The target is a DUF433 domain-containing protein from the Terrabacteria group.

Target sequence: MLLEVAPEPVPLLTDADGVVRVGRSRVTLDTVVAAFRTGATAEEIAQQYPSVDLVEIYAVITYYLRHRSEVEEYLRARERMAAEVRADNEARFDPVGIRERLLARCNG

Starting minibinder sequence: SEKEMEEKYKLYKKLNEIMYEKISDFLDKNPFFSAEEIEEIYEKSIKIIYFAMLDNQHESPEEIEEIVAKKIDELLEKIKKSQ

Co-folded model of the target and the binder:
Amino acid sequence: MLLEVAPEPVPLLTDADGVVRVGRSRVTLDTVVAAFRTGATAEEIAQQYPSVDLVEIYAVITYYLRHRSEVEEYLRARERMAAEVRADNEARFDPVGIRERLLARCNG
Amino acid sequence: SEKEMEEKYKLYKKLNEIMYEKISDFLDKNPFFSAEEIEEIYEKSIKIIYFAMLDNQHESPEEIEEIVAKKIDELLEKIKKSQ
Repeated sequence: MLLEVAPEPVPLLTDADGVVRVGRSRVTLDTVVAAFRTGATAEEIAQQYPSVDLVEIYAVITYYLRHRSEVEEYLRARERMAAEVRADNEARFDPVGIRERLLARCNG
Repeated sequence: SEKEMEEKYKLYKKLNEIMYEKISDFLDKNPFFSAEEIEEIYEKSIKIIYFAMLDNQHESPEEIEEIVAKKIDELLEKIKKSQ
């Protein structure tokens, strides 16, 4: 047999906080999917995130394309959790002063 | 606990200071953004802060600060290149 084809695991690992990351890197599934959705090639993504090799990027994109609804549900859940963090912080320590200071720089 | 709350608040304040300093410096050097564009830069930057807090709960405050600083620099560089 000249070529043996075996299943290969997807290079996605879930950390203790439930965050899915690529291989042993800190690059998130969110990051790769967001870049892909905006039209970046795998090669461009690998250049942007050198801690992840090109093979891992292609594997993640393939996984997303095969499991689109599941990945998108995961991403929506993460958006909801981030919105909860924002709401909690803004109920206690509102950054409106910073937003207003930045907007005041606009001369219209 | 109260101590955990104080540490979270100190981190949140520091992250917002980092964001303000970087966006202010960027806007000083690139004075042509509309109010709508500035609001969009702010909203993207605050999202970076909240995801960094959510995703790195076991990291030191200093590591989270470095992550946010880097991600905001990357955001601003992309925006400058799209000019």

All structures and outcomes here come from computational prediction rather than measurement, and real binding may differ.

The first candidate, L54R, ranks far worse than the starting design. Leu54, on the binder's second helix, lies against the target's Met81 and Ala82, whereas with arginine there the model finds no reliable placement for the binder. A long, charged side chain probably fits poorly on this nonpolar patch, particularly with the target's Arg78 close by. The starting design remains the parent.

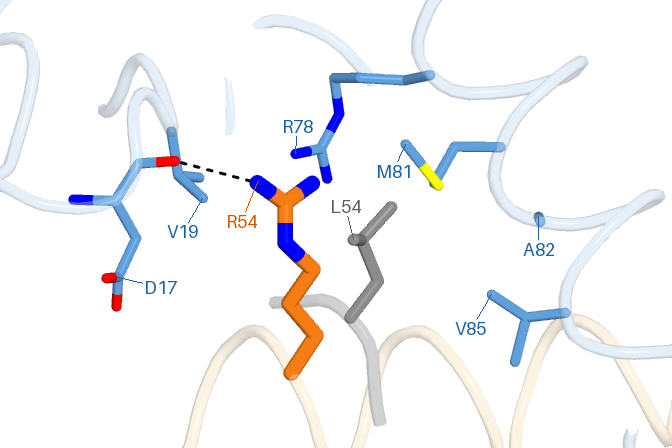
L54R, with the old side chain in gray, the new one in orange and target residues, including Arg78, Met81 and Ala82, in blue. In every panel, a dashed line is a polar contact in that particular model; the text goes by what most predictions agree on, which may be fewer bonds.

With N16Q/E74L, the binder is more likely to bind, by the model. On the first helix, Asn16 touches the target's Ile98, and the longer glutamine reaches Val96 as well. On the third, Glu74 has no stable partner, while leucine meets the target's Gln48 and Tyr49. Elsewhere, the binder's Tyr50 gains a hydrogen bond to the target's Asn89, among other shifts. Either mutation could help by covering more surface, and both are carried into the new parent.

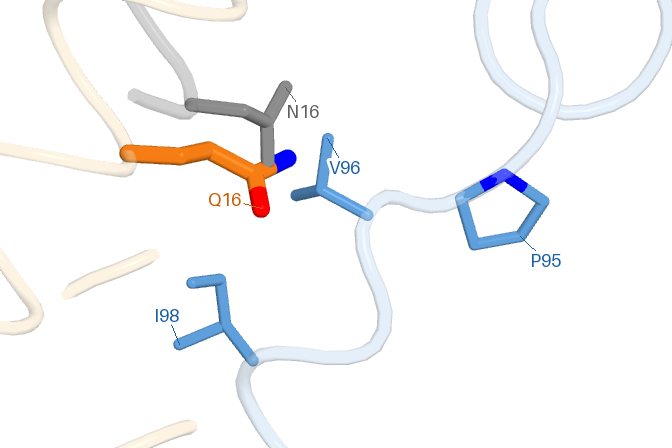
N16Q beside the target's Pro95, Val96 and Ile98.

Y9E/L27Q leaves the ranking about where it was. Both positions are on the first helix, where Glu9 touches the target's Phe93 as the tyrosine did. Gln27 keeps the leucine's contact with the target's Arg105 and adds hydrogen bonds to that residue and to the backbone of Leu102. These may only repay the cost of taking polar groups out of water, and the pair is not kept.

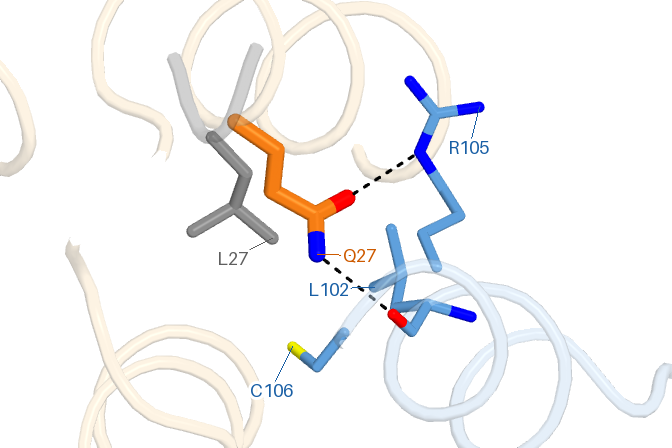
L27Q with the target's Leu102, Arg105 and Cys106.

Q16G/D55I is far less likely to bind, by the model, which can no longer settle on a complex. In the parent, Gln16 rests against the target's Val96 and Ile98. Asp55, at the end of the second helix, forms a salt bridge with the target's Arg78 and backbone hydrogen bonds with Arg21 and Arg26. Isoleucine removes a negative charge from this arginine-rich site, while glycine removes a side chain and may loosen the first helix. Either could be responsible, and both are discarded.

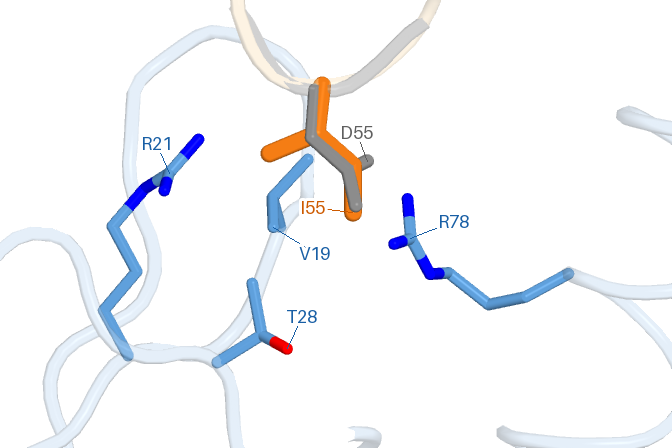
D55I, laid onto the parent's pose, among the target's Val19, Arg21, Thr28 and Arg78.

The single mutation S24G ranks about the same as the parent. This first-helix position has a backbone hydrogen bond with the target's Arg105, and the bond survives with glycine, so the serine hydroxyl appears dispensable. The binder's Tyr20 gains a hydrogen bond to the same arginine, while contacts with the target's Phe93 and Val96 slip. The parent is unchanged.

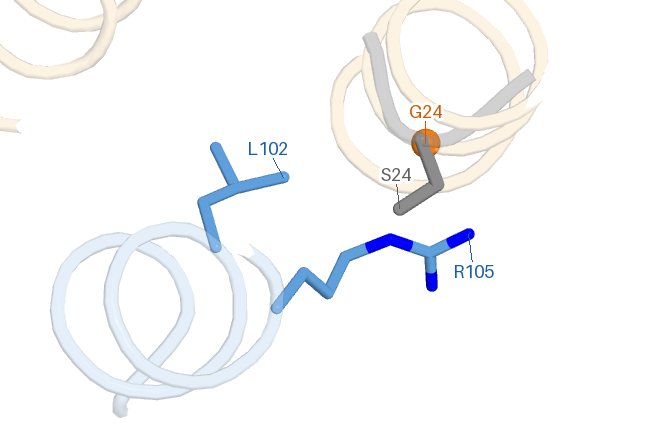
S24G next to the target's Leu102 and Arg105.

Reversing a charge with K78E makes no appreciable difference to the ranking. Lys78, on the binder's third helix, leans against the target's Thr38 and hydrogen bonds to it, and glutamate retains only the hydrogen bond. A threonine hydroxyl can both donate and accept, which may explain why either charge is tolerated. Lysine stays.

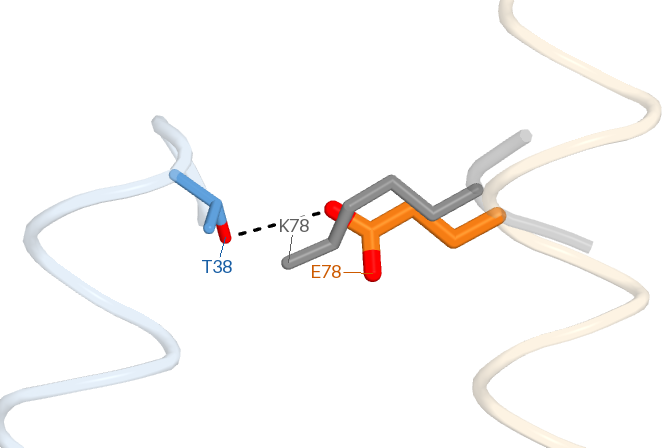
K78E and the target's Thr38.

S24Y is about as likely to bind as the parent, by the model. The tyrosine lies along the target's Arg105 and hydrogen bonds to it, replacing the backbone bond seen with serine. Elsewhere, the binder's Lys13 leaves the target's Val96, and Asp55 loses its bond to the target's Arg26. Position 24 seems to accommodate very different sizes, and the mutation is not adopted.

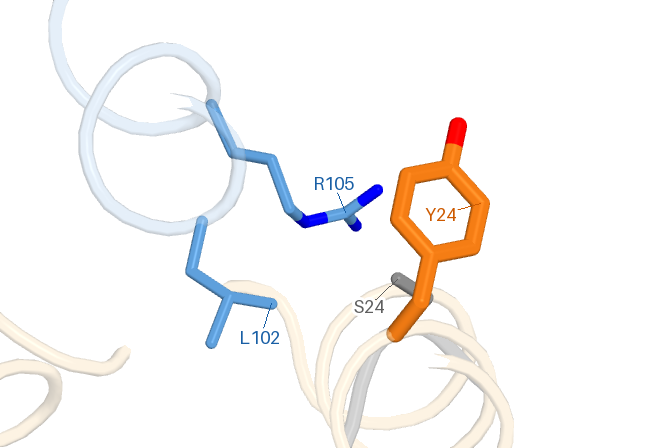
S24Y alongside the target's Leu102 and Arg105.

F33E also ranks level with the parent. Phe33, in the loop between the binder's first two helices, only grazes the target's Cys106, and glutamate does the same. So marginal a contact probably gives the target little means of distinguishing a ring from an acid. The parent keeps its phenylalanine.

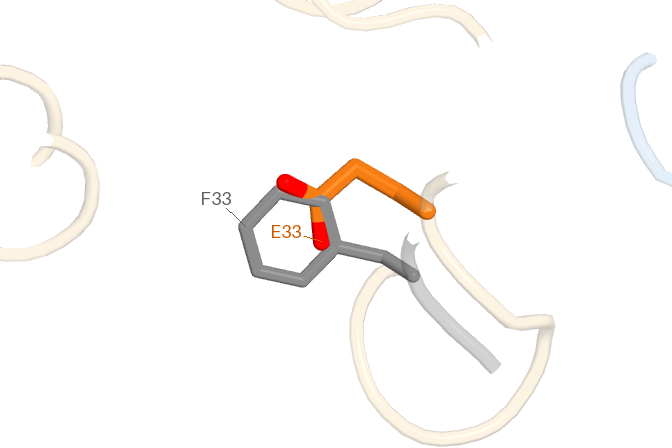
F33E, with no target residue near enough to be drawn.

The candidate E43G/K71S ranks worse. Glu43 on the second helix forms a salt bridge with the target's Arg86, and Lys71 on the third hydrogen bonds to the target's Thr31. Neither replacement holds a lasting contact, and the first helix also loses some packing. The missing polar interactions plausibly account for the decline, perhaps along with glycine's poor helix propensity, but the two mutations cannot be separated. Neither is retained.

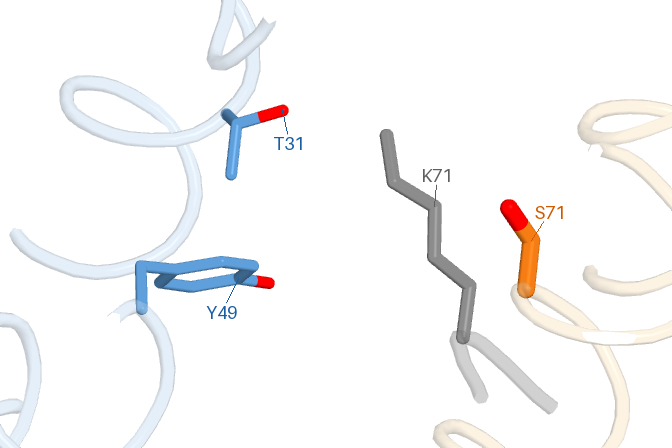
K71S near the target's Thr31 and Tyr49.

For I23L, the predicted likelihood of binding is essentially unchanged. Isoleucine and leucine both sit against the target's Leu102 from the first helix, as might be expected of nonpolar side chains of equal size. A few contacts shift elsewhere, including the loss of the hydrogen bond from the binder's Tyr50 to the target's Asn89. Ile23 is left in place.

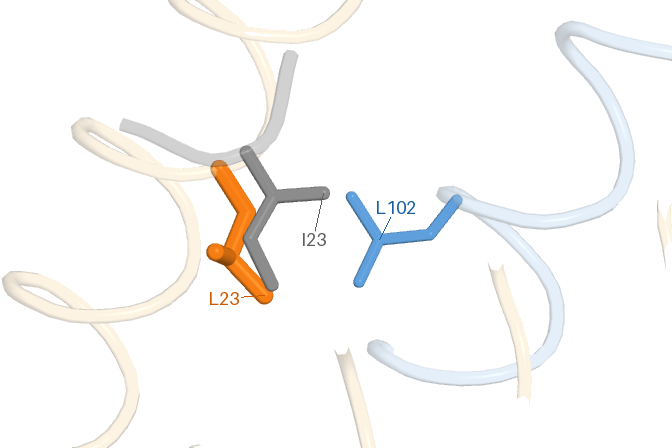
I23L against the target's Leu102.

Q16D ranks better than the parent. The shorter aspartate keeps the contact with the target's Ile98 but gives up Val96, as does the binder's Lys13. These contacts do not explain the improvement. A negative charge may suit a stretch of the target that carries Arg99 and Arg101, although no new salt bridge appears. This candidate becomes the parent.

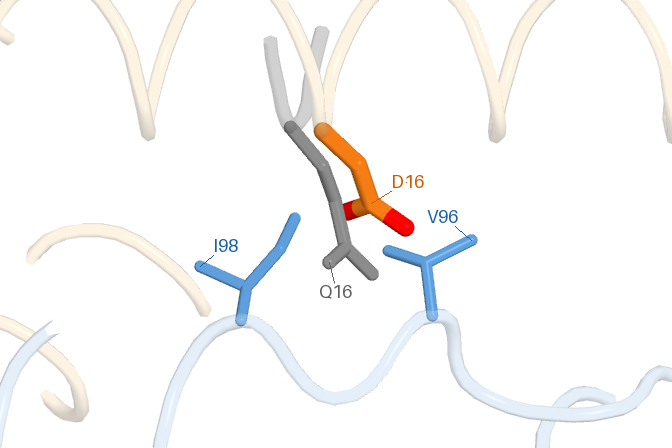
Q16D with the target's Val96 and Ile98.

I38M/L74F produces no clear change in rank. On the second helix, Met38 covers the same target residues as isoleucine: Leu102, Leu103 and Cys106. Leu74 only brushes the target's Gln48 and Tyr49 in this parent, whereas phenylalanine settles against Ala40, Glu44, Ile45 and Gln48. The binder's His58 meanwhile loses its hydrogen bond to the target's Asp17. Wider contact from the third helix brings no net benefit here, and the pair is set aside.

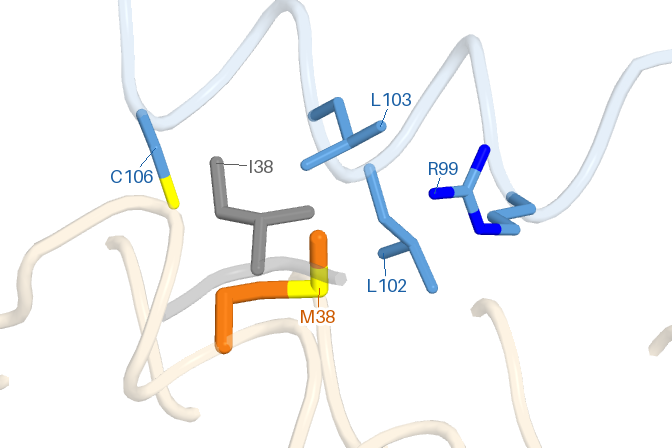
I38M facing the target's Arg99, Leu102, Leu103 and Cys106.

By the model, D28E/Y50F is less likely to bind. Glu28, on the first helix, preserves the aspartate's salt bridge with the target's Arg105. Phe50, on the second, still lies against the target's Val85, Arg86 and Asn89, but lacks the hydroxyl that bonded to Asn89. Leaving a large nonpolar group beside polar residues without that bond may be costly, although the longer acid at position 28 could also contribute. The parent stands.

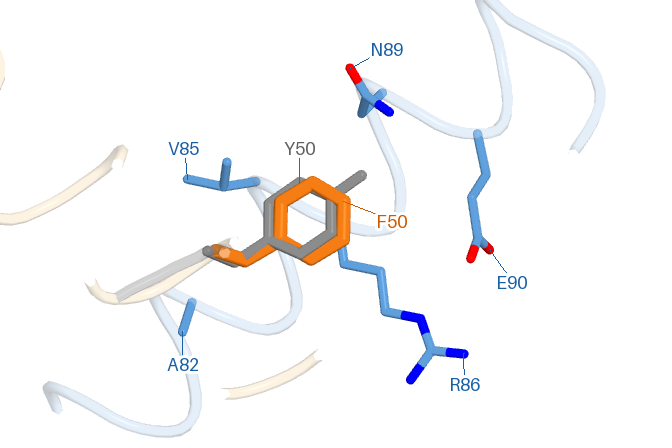
Y50F among the target's Ala82, Val85, Arg86, Asn89 and Glu90.

I46N/Y50L likewise ranks worse. Ile46, a turn before position 50 on the second helix, rests against the target's Arg86, which asparagine hardly reaches. Leu50 keeps contact with the target's Val85 and Arg86 but loses Asn89 altogether. New contacts from the binder's Tyr9 and Tyr12 to the target's Arg92 and Phe93, respectively, apparently do not compensate. Either mutation may be at fault, and both are dropped.

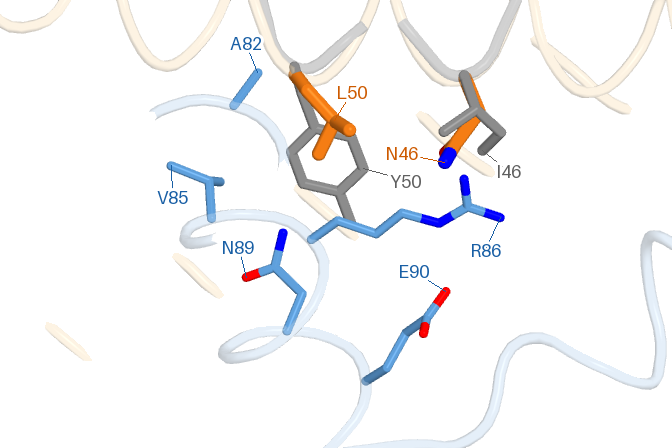
Y50L and I46N with the target's Val85, Arg86, Asn89 and Glu90.

The combination S24G/I46K is more likely to bind, by the model. Lys46 maintains the contact with the target's Arg86 and adds a salt bridge to Glu90, so both its hydrocarbon stem and its charged tip appear useful. Ser24 only skims the target's Leu102 and Arg105 in this parent, while Gly24 has a backbone hydrogen bond with Arg105. Since S24G alone was neutral in an earlier parent, the lysine is the likelier source of the gain. Both mutations pass into the new parent.

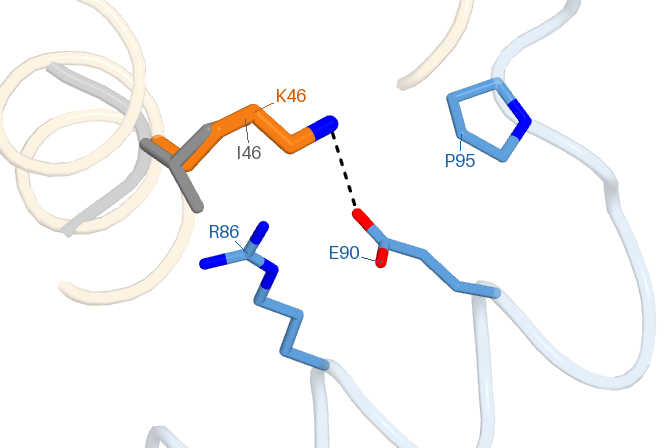
I46K with the target's Arg86, Glu90 and Pro95.

Y50M ranks worse than this parent. Methionine touches the target's Val85 and Arg86 but loses the tyrosine's packing and hydrogen bond with Asn89, and extra first-helix contacts with the target's Arg92 and Phe93 do not rescue it. Here the decline belongs to position 50 alone, suggesting that a bulky, nonpolar side chain is a poor substitute at this partly polar site. Tyrosine is retained.

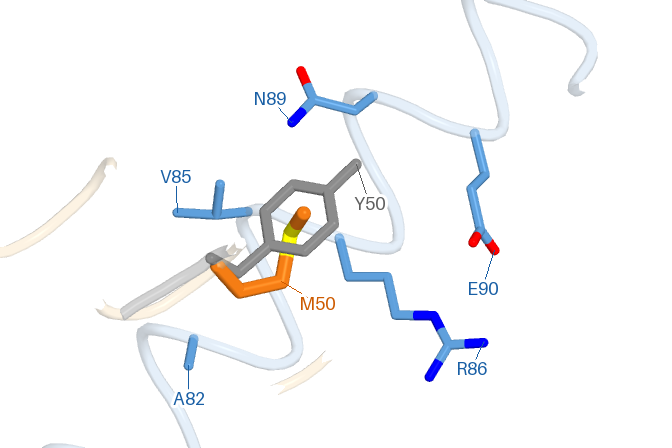
Y50M beside the target's Val85, Arg86 and Asn89.

Y50S makes the binder more likely to bind, by the model. Serine gives up the tyrosine's contacts with the target's Val85, Arg86 and Asn89 and touches only Ala82. The binder's Met53 now meets the target's Asn89, while Tyr9 and Tyr12 reach the target's Arg92 and Phe93. Those two tyrosine contacts also appeared with leucine and methionine, so they are unlikely to be the whole explanation.

The hydrogen bond to Asn89 is evidently not essential. One reading that fits every residue tried at position 50 is that bulk carries a cost there, which tyrosine partly repays through its hydroxyl and phenylalanine, leucine and methionine do not. A small, polar serine may avoid that cost and let its neighbors settle against the target. It is carried forward in the new parent.

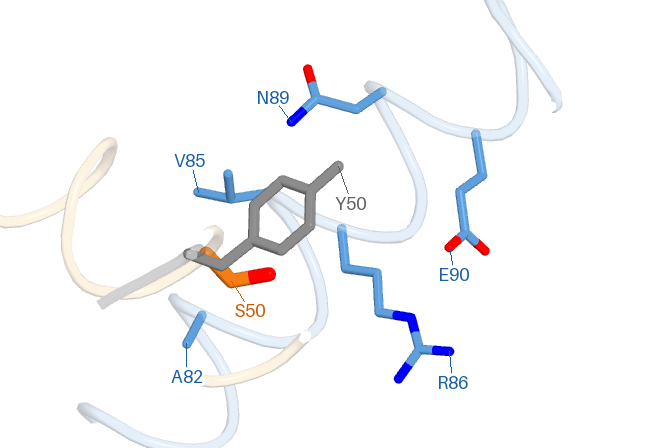
Y50S with the target's Ala82, Val85, Arg86 and Asn89.

M5K/A35K ranks much as the parent does. Met5, early in the first helix, makes only glancing contact with the target's Arg92, and lysine has no persistent partner. At the start of the second helix, Lys35 lies against the target's Leu103, which alanine scarcely reaches. Both positions appear too peripheral to matter much, and neither mutation is kept.

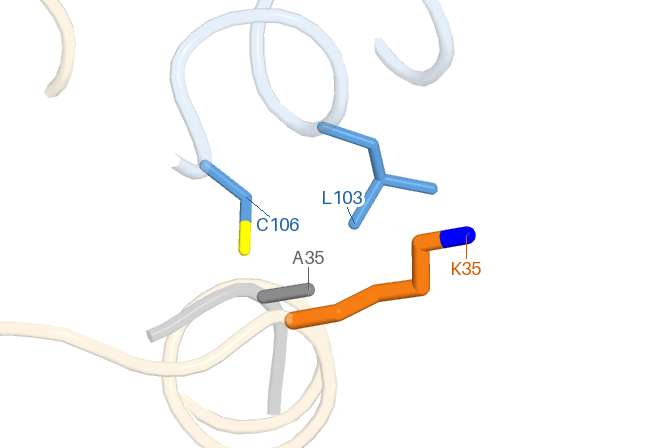
A35K near the target's Leu103 and Cys106.

The best design overall is the Y50S candidate, which differs from the start by N16D/S24G/I46K/Y50S/E74L. It ranks far better than the starting design, and its interface is predicted with confidence.

Final minibinder sequence: SEKEMEEKYKLYKKLDEIMYEKIGDFLDKNPFFSAEEIEEIYEKSKKIISFAMLDNQHESPEEIEEIVAKKIDLLLEKIKKSQ

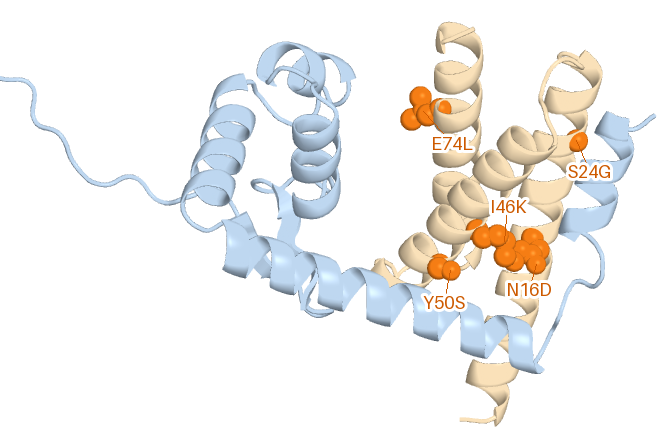
The final complex, with the target in pale blue, the binder in pale orange and the side chains that differ from the start as orange spheres.

The predictions favor a binder whose first two helices present nonpolar side chains to the target's helical surface. Phe51 and Leu54 cover the target's Arg78 to Val85 stretch, with leucine strongly preferred over arginine at position 54. Tyr20, Ile23 and Ile38 gather around the target's Leu102, where similar hydrophobic replacements at 23 and 38 are tolerated. Tyr12 and Lys13 meet the target's Phe93.

Around this packing, the model favors complementary charges. The binder's Asp28, Glu39, Glu43, Asp55 and Glu59 pair with the target's Arg105, Arg99, Arg86, Arg78 and Arg26, respectively, while the binder's Lys8, Lys46 and Lys47 pair with the target's Asp88, Glu90 and Glu79. Many of these pairs were never varied, so their importance is inferred from the structure. Among the residues tried, aspartate is favored at position 16 and a small, polar serine at position 50.

The predictions argue against a long positive side chain at 54 and bulky, purely nonpolar ones at 50. They also caution against removing the acids at 43 and 55, though each was changed only alongside another mutation. Positions 5, 24, 33, 35 and 78 appear permissive, and adding contacts at the margins does not reliably improve predicted binding.